# Redesigning an antibody against a STAS/SEC14 domain

The target is a STAS/SEC14 domain-containing protein from Methylobacterium: MTLSLQPVRIRTESSDEEGRLVLAEGILVAILVRLSSDHGAEAGCWFLEVGFGRLGSPRPAPFLDLAEALTWIAAQDVPSTG

The starting antibody Fv, numbered sequentially along each chain: VH: QVQLQESGPGLVKPSETLSLTCTVSGFSVSGSPWHWVRQAPGKGLEWLGVIYPSGTTKYNTPFTSRLTISVDTSKNQFSLKLSSVTAADTAVYYCARTDDNALDHWGQGTLVTVSS VL: EIVLTQSPDFQSVTPKEKVTITCRASQSVVEFLHWYQQKPDQSPKLLIKHGTTLESGIPSRFSGSGSGTDFTLTINSLEAEDAATYYCQQSYGYPRTFGQGTKLEIK

The predicted pose of the binder on its target:
């Protein structure tokens, strides 16, 4: 499975946030949002704002960086037999 | 306008602690992860470690017992301490910022020589 | 640990030629592969992030391609100022790792 990232801005109630669409071979599987400085120690971490399918719930704790987020997403979507 | 500048002693005796500081200007040290990378003379780049705004650190395996990376938010700096140095630790040391997982800003580097 | 192997280690090239440098990862790094240029006595400079994205201010003769395990940096119409050592670096796993470097010289 090949994951890719597409940068986006995400409108929130308080501000426009930096985000990434996570695509699995062109199919949107998740949306990540970078936590702003208002989040204290979690500032700059990436939060799974939306997960589709198996990623829908429960939401994991924020990831330290995008690579950790994608590692986790890939582990959830590992094919078993095809 | 983000600028990074390494500072510290250029000469360190074997068995002592190498201590460097990276001064950040044009950006808050609390806003990004910060890395240390080194390059021995005539050799390639070696990643040493990173510190995140959370205070979480990750260190390259050979350095886990000797390396400490820390942040001083009041001075807008982060630092490196490498204990028990040998001649093998002689290198140019770079500080760098992560943006979108890439190292987009680097300091100019400082040579540290380990010699008696 | 994810090992990055660059090819070639060294290349002497004529100006205006096309240069291709490869980086192979020992396991998939998705798109977390970046390219840096280091000129003599200078700090590394980010050229390409995430395999294909050209960093702002980098000349368009530089391009990147690939994903997963096989990545390529291409320099179309080489300039004299491109004489440097080039490194790939992965940010998918810990520890972060660099390739061994590719030194380009101008004939």
């Amino acid at each position: 499975m090949t994951l890719s990232l597409q940068p986006v801005r995400i409108r929130t109630e308080s501000s426009d946030e930096e985000g990434r669409l996570v695509l699995a071979e062109g199919i949107l599987v998740a949306i990540l949002v970078r936590l702003s400085s208002d989040h204290g120690a979690e500032a700059g971490c990436w939060f799974l704002e939306v997960g589709f399918g198996r990623l829908g719930s429960p939401r994991p704790a924020p990831f330290l960086d995008l690579a950790e987020a994608l590692t986790w997403i890939a582990a959830q979507d590992v094919p078993s037999t095809g | 306008q983000v600028q990074l500048q390494e500072s510290g002693p250029g000469l360190v005796k074997p068995s002592e602690t190498l201590s460097l500081t990276c001064t950040v200007s044009g950006f808050s040290v609390s806003g990004s992860p910060w890395h240390w990378v080194r390059q021995a003379p005539g050799k390639g780049l070696e990643w040493l470690g990173v510190i995140y705004p959370s205070g979480t650190t990750k260190y390259n395996t050979p350095f886990t017992s000797r390396l400490t990376i820390s942040v001083d938010t009041s001075k807008n700096q982060f630092s490196l301490k490498l204990s028990s140095v040998t001649a093998a630790d002689t290198a140019v040391y770079y500080c760098a910022r992560t943006d979108d997982n890439a190292l987009d800003h680097w300091g100019q580097g400082t040579l540290v020589t380990v010699s008696s | 640990e994810i090992v990055l192997t660059q090819s070639p280690d060294f290349q002497s090239v004529t100006p205006k030629e096309k240069v291709t440098i490869t980086c192979r990862a020992s396991q998939s790094v998705v798109e977390f592969l970046h390219w840096y240029q280091q000129k003599p006595d200078q700090s590394p400079k980010l050229l390409i992030k995430h395999g294909t994205t050209l960093e702002s201010g980098i000349p368009s003769r530089f391009s990147g391609s690939g994903s997963g395990t096989d990545f390529t940096l291409t320099i179309n119409s080489l300039e004299a100022e491109d004489a440097a050592t080039y490194y790939c670096q992965q940010s998918y796993g810990y520890p972060r790792t660099f390739g061994q470097g590719t030194k380009l010289e101008i004939k």

All structures and binding effects here are model predictions, so experiments might show something different.

## 1. VH Asn101→His and VL Phe32→Tyr

VH Asn101, in CDR-H3, grazes target Asp65 and Leu66, while VL Phe32, in CDR-L1, rests against target Leu5 and Leu66. Do these changes weaken or strengthen the association?

Prediction: They weaken it. No reliable pose emerges, and neither change can be blamed alone. The starting design remains the parent, the best so far.

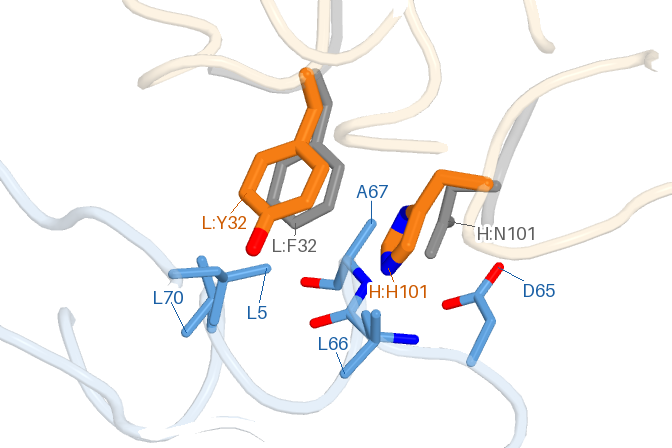
VL Phe32→Tyr and VH Asn101→His overlaid on the parent's pose, with old side chains gray, new ones orange, and target Leu5, Asp65, Leu66, Ala67 and Leu70 blue. In every panel, a dashed line is a polar contact in that particular model; the description keeps to bonds found in a majority of the models.

## 2. VH Asn101→Lys and VL Tyr92→Ser

VH Asn101 lies by target Asp65, and VL Tyr92, in CDR-L3, brushes target Ala67, Leu70 and Thr71. Is the pair harmful or helpful to the complex?

Prediction: Harmful, so it is dropped. The antibody's placement becomes uncertain, leaving no contacts to explain why.

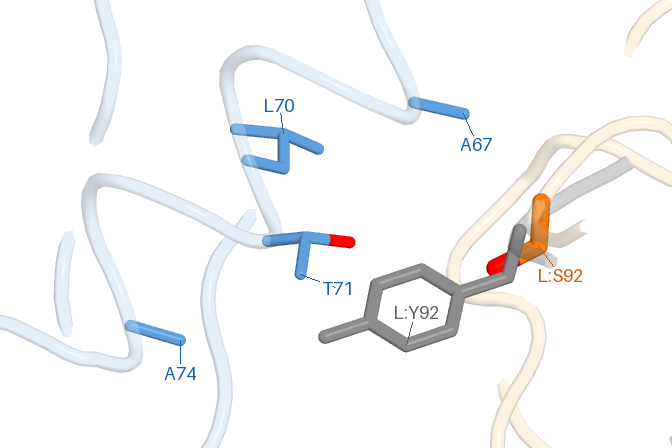
VL Tyr92→Ser beside target Ala67, Leu70, Thr71 and Ala74.

## 3. VH Ser54→Asn and VH Thr98→Ser

VH Ser54, in CDR-H2, skims target Ala41 and Leu64; VH Thr98, in CDR-H3, has no lasting contact. True or false: this design would outperform the parent.

Prediction: True, and it becomes the parent. VH Asn54 nestles against the target loop at Ala41, forming a backbone-to-backbone hydrogen bond, and VH Asn101 settles against target Asp65. The loop contact may explain the gain, though neither change is tested alone.

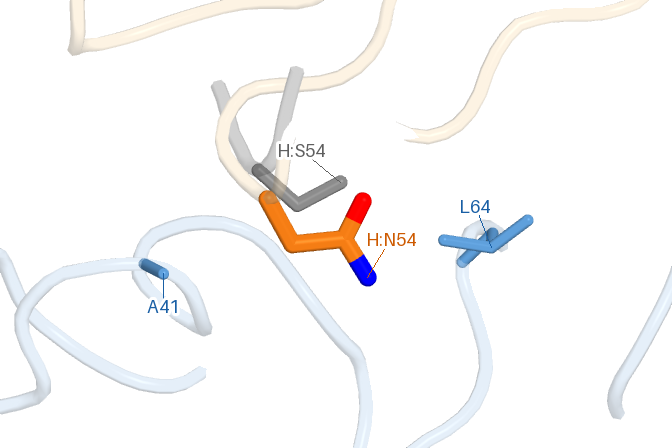
VH Ser54→Asn beside target Ala41 and Leu64.

## 4. VH Asn54→Tyr

VH Asn54 holds target Ala41 through its backbone. What's the call on tyrosine: keep, cut or indifferent?

Prediction: Cut; binding worsens sharply. No dependable pose is found. Perhaps the bulky ring prevents the backbones from pairing.

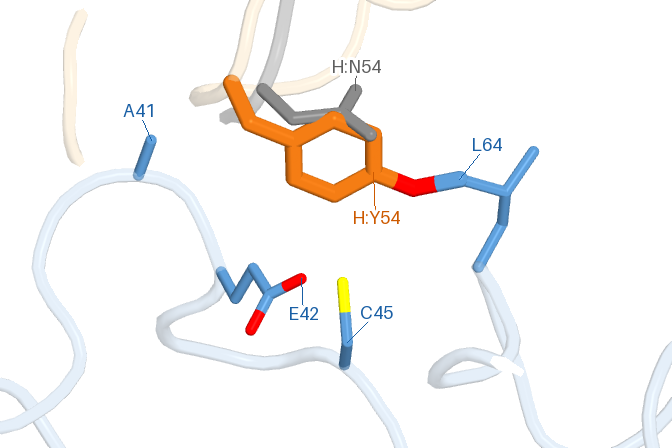
VH Asn54→Tyr beside target Ala41, Glu42, Cys45 and Leu64.

## 5. VL His50→Asp and VL Ser91→Leu

VL His50, in CDR-L2, just reaches target Leu66, and VL Ser91, in CDR-L3, grazes target Ala67. Does this design weaken or strengthen the association?

Prediction: It does neither, and the parent stays. VL Asp50 has no stable partner, and VL Leu91 still only grazes target Ala67. The salt bridge from VH Asp100 to target Arg20 disappears, as does the hydrogen bond from VL Glu31 to the target Leu5 backbone, suggesting they are dispensable.

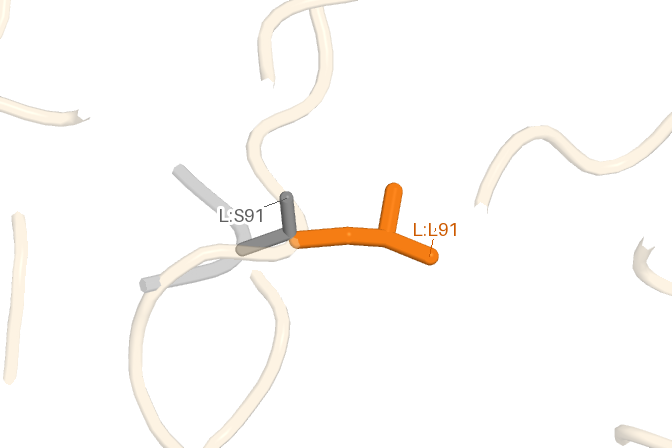
VL Ser91→Leu, with no target residue near enough to draw.

## 6. VH Asp99→Trp and VH Asn101→Tyr

In CDR-H3, VH Asp99 forms a salt bridge with target Arg34, and VH Asn101 hydrogen-bonds to target Asp65. Are aromatics here harmful or helpful?

Prediction: Very harmful, and both are discarded. The complex has no convincing pose. Large rings may crowd the site and sacrifice polar contacts, but their effects cannot be separated.

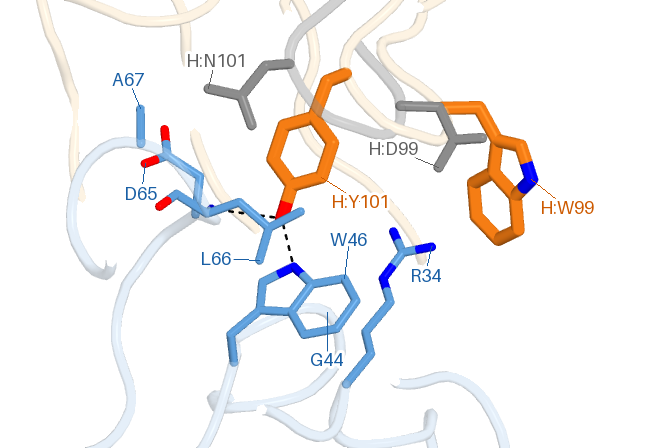
VH Asp99→Trp and VH Asn101→Tyr beside target Arg34, Trp46, Asp65, Leu66 and Ala67.

## 7. VH Thr56→Val and VL Tyr94→Phe

VH Thr56, in CDR-H2, leans on target Leu64, and VL Tyr94, in CDR-L3, hydrogen-bonds to target Asp65. True or false: a design without their hydroxyls would beat the parent.

Prediction: False, the two roughly tie, so the parent stays. VH Val56, similar in shape to threonine, still meets target Leu64. VL Phe94 loses its hydrogen bond, as does VL Glu31 with target Leu5, at little apparent net cost.

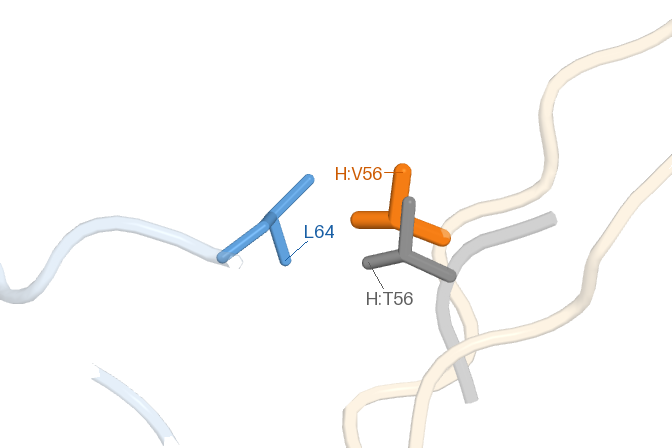
VH Thr56→Val beside target Leu64.

## 8. VH Asn101→Gln

VH Asn101 touches and hydrogen-bonds to target Asp65. Glutamine carries the same amide one carbon farther out. Keep, cut or indifferent?

Prediction: Keep; binding improves, making this the parent. VH Gln101 lies against target Asp65 and hydrogen-bonds to the backbone of target Leu66 and Ala67. These begin a helix, where backbone NH groups often lack partners, and the extra length probably brings them within reach. The gain comes despite losing the links from VH Asp100 to target Arg20 and from VL Glu31 to the target Leu5 backbone.

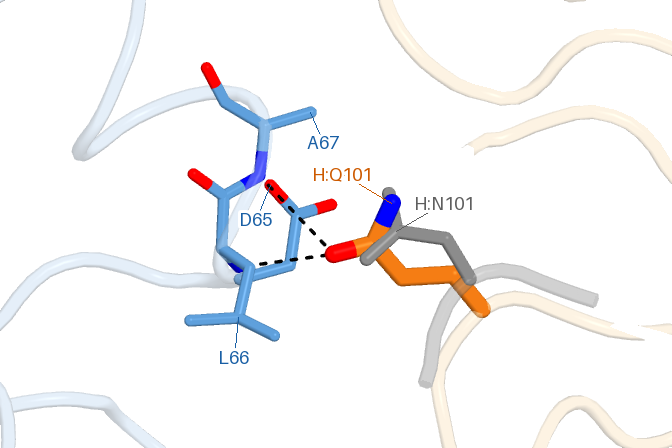
VH Asn101→Gln beside target Asp65, Leu66 and Ala67.

## 9. VH Gln101→Glu

VH Gln101 reaches past target Asp65 to the helix backbone. Does its acidic counterpart weaken or strengthen the association?

Prediction: It weakens it, so glutamine stays. VH Glu101 keeps the backbone hydrogen bonds but puts a negative charge beside target Asp65, making repulsion the likely cause. VL Tyr94 also loses a hydrogen bond to target Glu68.

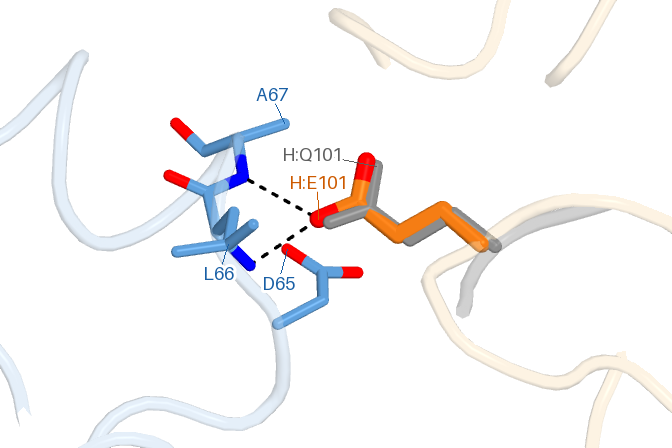
VH Gln101→Glu beside target Asp65, Leu66 and Ala67.

## 10. VL Phe32→Val

VL Phe32 now covers a hydrophobic target patch: Leu5 on a strand, and Leu66, Ala67 and Leu70 on the helix. Is valine harmful or helpful?

Prediction: Very harmful, and it is rejected. No trustworthy pose remains. Valine is probably too short to span the patch.

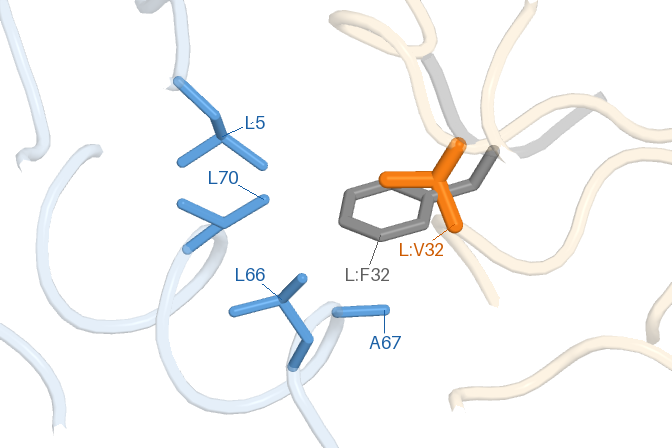
VL Phe32→Val beside target Leu5, Leu66, Ala67 and Leu70.

## 11. VL Val30→Gln

VL Val30, in CDR-L1, sits against target Leu70. True or false: glutamine here would outperform the parent.

Prediction: False, it underperforms and is dropped. VL Gln30 only skims target Leu3 and Leu70, while VL Tyr92 and Tyr94 lose their hold on target Ala67 and Glu68, respectively. A polar amide seems poorly suited to these leucines.

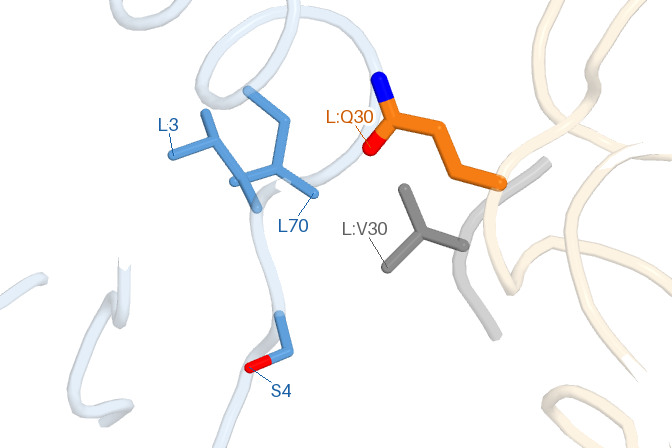
VL Val30→Gln beside target Leu3, Ser4 and Leu70.

## 12. VH Asp99→Lys

VH Asp99 pairs with target Arg34. What's the call on reversing its charge: keep, cut or indifferent?

Prediction: Indifferent; binding is about flat, and the parent stays. VH Lys99 makes no persistent contact, and VL Tyr94 lets go of target Glu68. The salt bridge apparently adds little, perhaps because water competes for both charges.

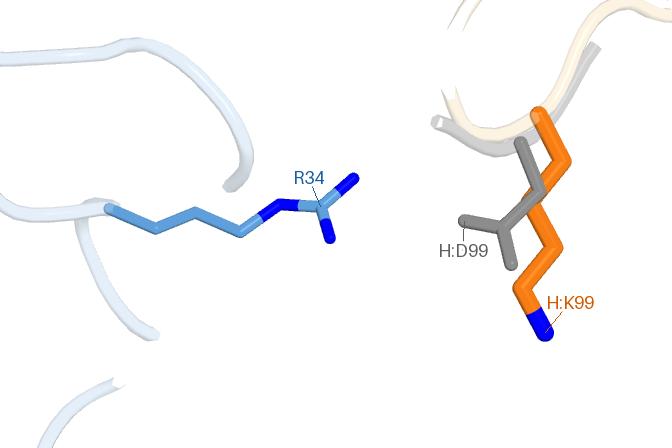
VH Asp99→Lys beside target Arg34.

## 13. VL Phe32→Leu

The VL Phe32 ring spans target Leu5, Leu66, Ala67 and Leu70. Does leucine weaken or strengthen the association?

Prediction: It weakens it, so phenylalanine stays. VL Leu32 retains target Leu66 and Ala67 but misses Leu5 and Leu70, and VH Gln101 loses its hydrogen bond to target Ala67. As with valine, hydrophobicity seems insufficient without the ring's reach.

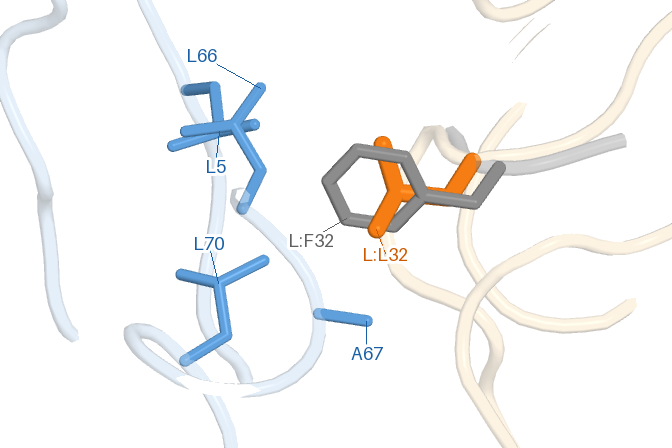
VL Phe32→Leu beside target Leu5, Leu66, Ala67 and Leu70.

## 14. VL Tyr92→Asn

VL Tyr92 presses against target Ala67 on the helix. Is a smaller amide side chain harmful or helpful?

Prediction: Helpful, and this becomes the parent. VL Asn92 only brushes target Ala67, so local contacts don't explain the gain. Elsewhere, VH Pro53 meets target Ala41 and VH Asp100 regains target Arg20, while VL Tyr94 fits less closely against target Glu68. Removing the ring may let the antibody settle differently.

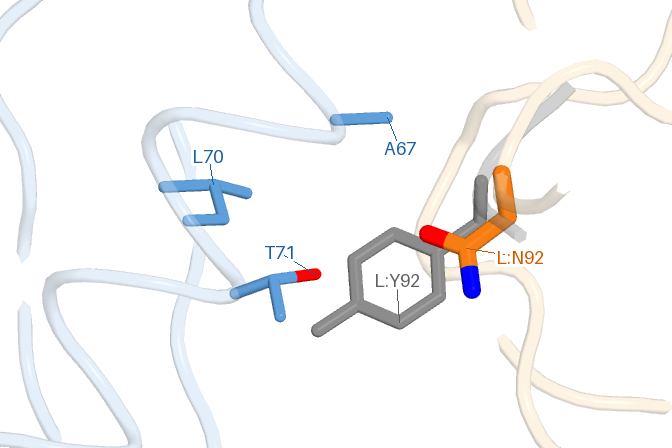
VL Tyr92→Asn beside target Ala67, Leu70 and Thr71.

## 15. VH Gln101→Asn

VH Gln101 hydrogen-bonds to the backbone of target Leu66 and Ala67. True or false: restoring asparagine would beat the parent.

Prediction: False, it falls far behind and is discarded. VH Asn101 still touches target Asp65 but loses the backbone bonds, supporting the idea that length matters.

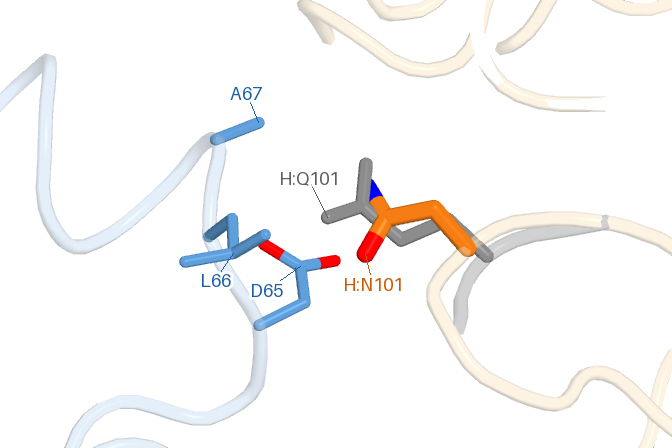
VH Gln101→Asn beside target Asp65, Leu66 and Ala67.

## 16. VH Asn54→Tyr

In this parent, VH Asn54 still pairs backbones with target Ala41. Tyrosine in this setting: keep, cut or indifferent?

Prediction: Cut; binding worsens greatly. VH Tyr54 rests on target Ala41 without the hydrogen bond. The side chain probably influences whether the loop can position its backbone for that bond.

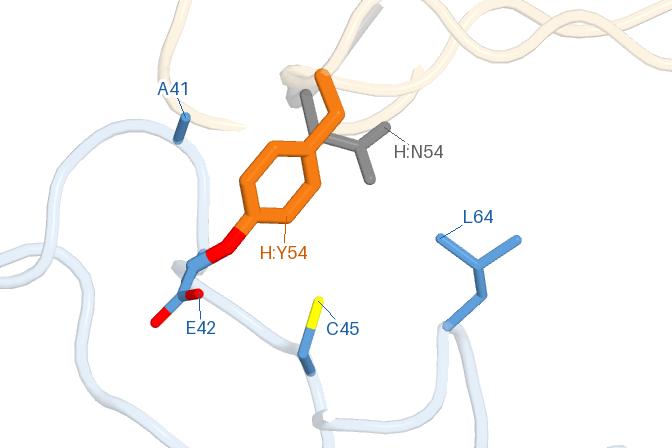
VH Asn54→Tyr beside target Ala41, Glu42, Cys45 and Leu64.

## 17. VH Pro53→Asp

VH Pro53, in CDR-H2, lies against target Ala41. Does aspartate weaken or strengthen the association?

Prediction: It weakens it, so proline stays. VH Asp53 makes only glancing contact with target Gly40 and Ala41. Proline's rigid, nonpolar ring likely suits this loop better than a carboxylate does.

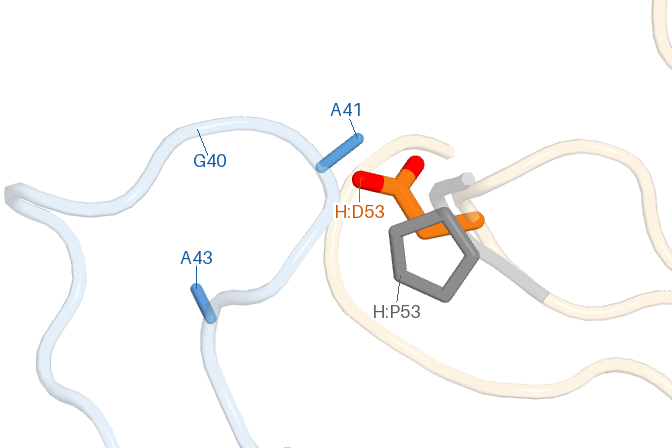
VH Pro53→Asp beside target Gly40, Ala41 and Ala43.

## 18. VH Pro53→Lys and VH Gln101→Asn

VH Pro53 contacts target Ala41, while VH Gln101 bonds to the target helix backbone. Is changing both harmful or helpful?

Prediction: Very harmful, and the parent stays. VH Lys53 touches target Ala43 and hydrogen-bonds to its backbone, and VH Tyr52 gains a hydrogen bond to target Asp65, but VH Asn101 misses the helix backbone. Design 15 suggests that asparagine could account for the drop, leaving lysine's effect unknown.

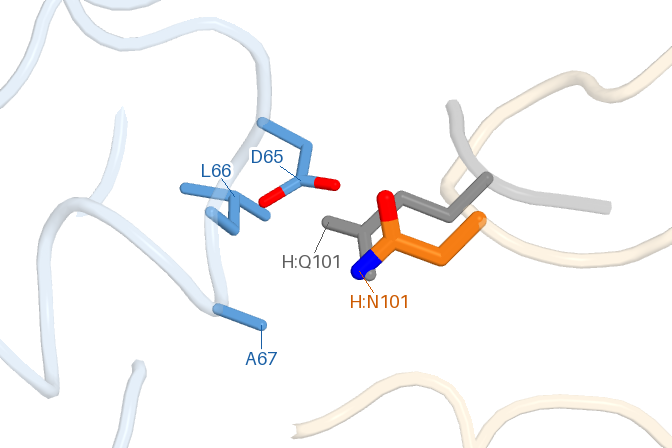
VH Gln101→Asn beside target Asp65, Leu66 and Ala67.

## What this target wants

Design 14 is the best overall, predicted to bind far better than the start. It carries VH Ser54→Asn, VH Thr98→Ser, VH Asn101→Gln and VL Tyr92→Asn.

Its sequence: VH: QVQLQESGPGLVKPSETLSLTCTVSGFSVSGSPWHWVRQAPGKGLEWLGVIYPNGTTKYNTPFTSRLTISVDTSKNQFSLKLSSVTAADTAVYYCARSDDQALDHWGQGTLVTVSS VL: EIVLTQSPDFQSVTPKEKVTITCRASQSVVEFLHWYQQKPDQSPKLLIKHGTTLESGIPSRFSGSGSGTDFTLTINSLEAEDAATYYCQQSNGYPRTFGQGTKLEIK

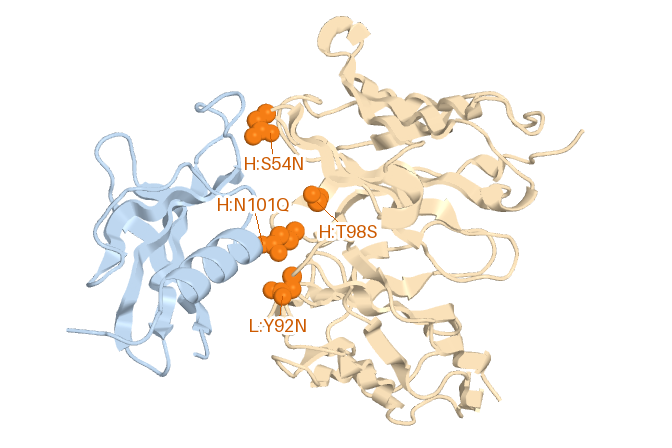
The final complex, with the target pale blue, the antibody pale orange and side chains that differ from the start as orange spheres.

The predictions favor hydrogen bonds to the target's backbone. At VH 101, that means glutamine, neutral and long enough to reach target Leu66 and Ala67. At the target's Ala41 loop, it means nonpolar VH Pro53 beside compact VH Asn54.

They also favor hydrophobic cover: the VL Phe32 ring across target Leu5, Leu66, Ala67 and Leu70, with VL Val30 alongside. At VL 92, asparagine is preferred to tyrosine. The salt bridges from VH Asp99 and Asp100 appear less important. VH Tyr52 on target Leu64 and VL Arg96 on target Asp65 are also part of the modelled interface, but go untested.

The changes to avoid, by these predictions, are a shorter or acidic side chain at VH 101, tyrosine at VH 54, aspartate at VH 53, smaller hydrophobes at VL 32 and polar glutamine at VL 30.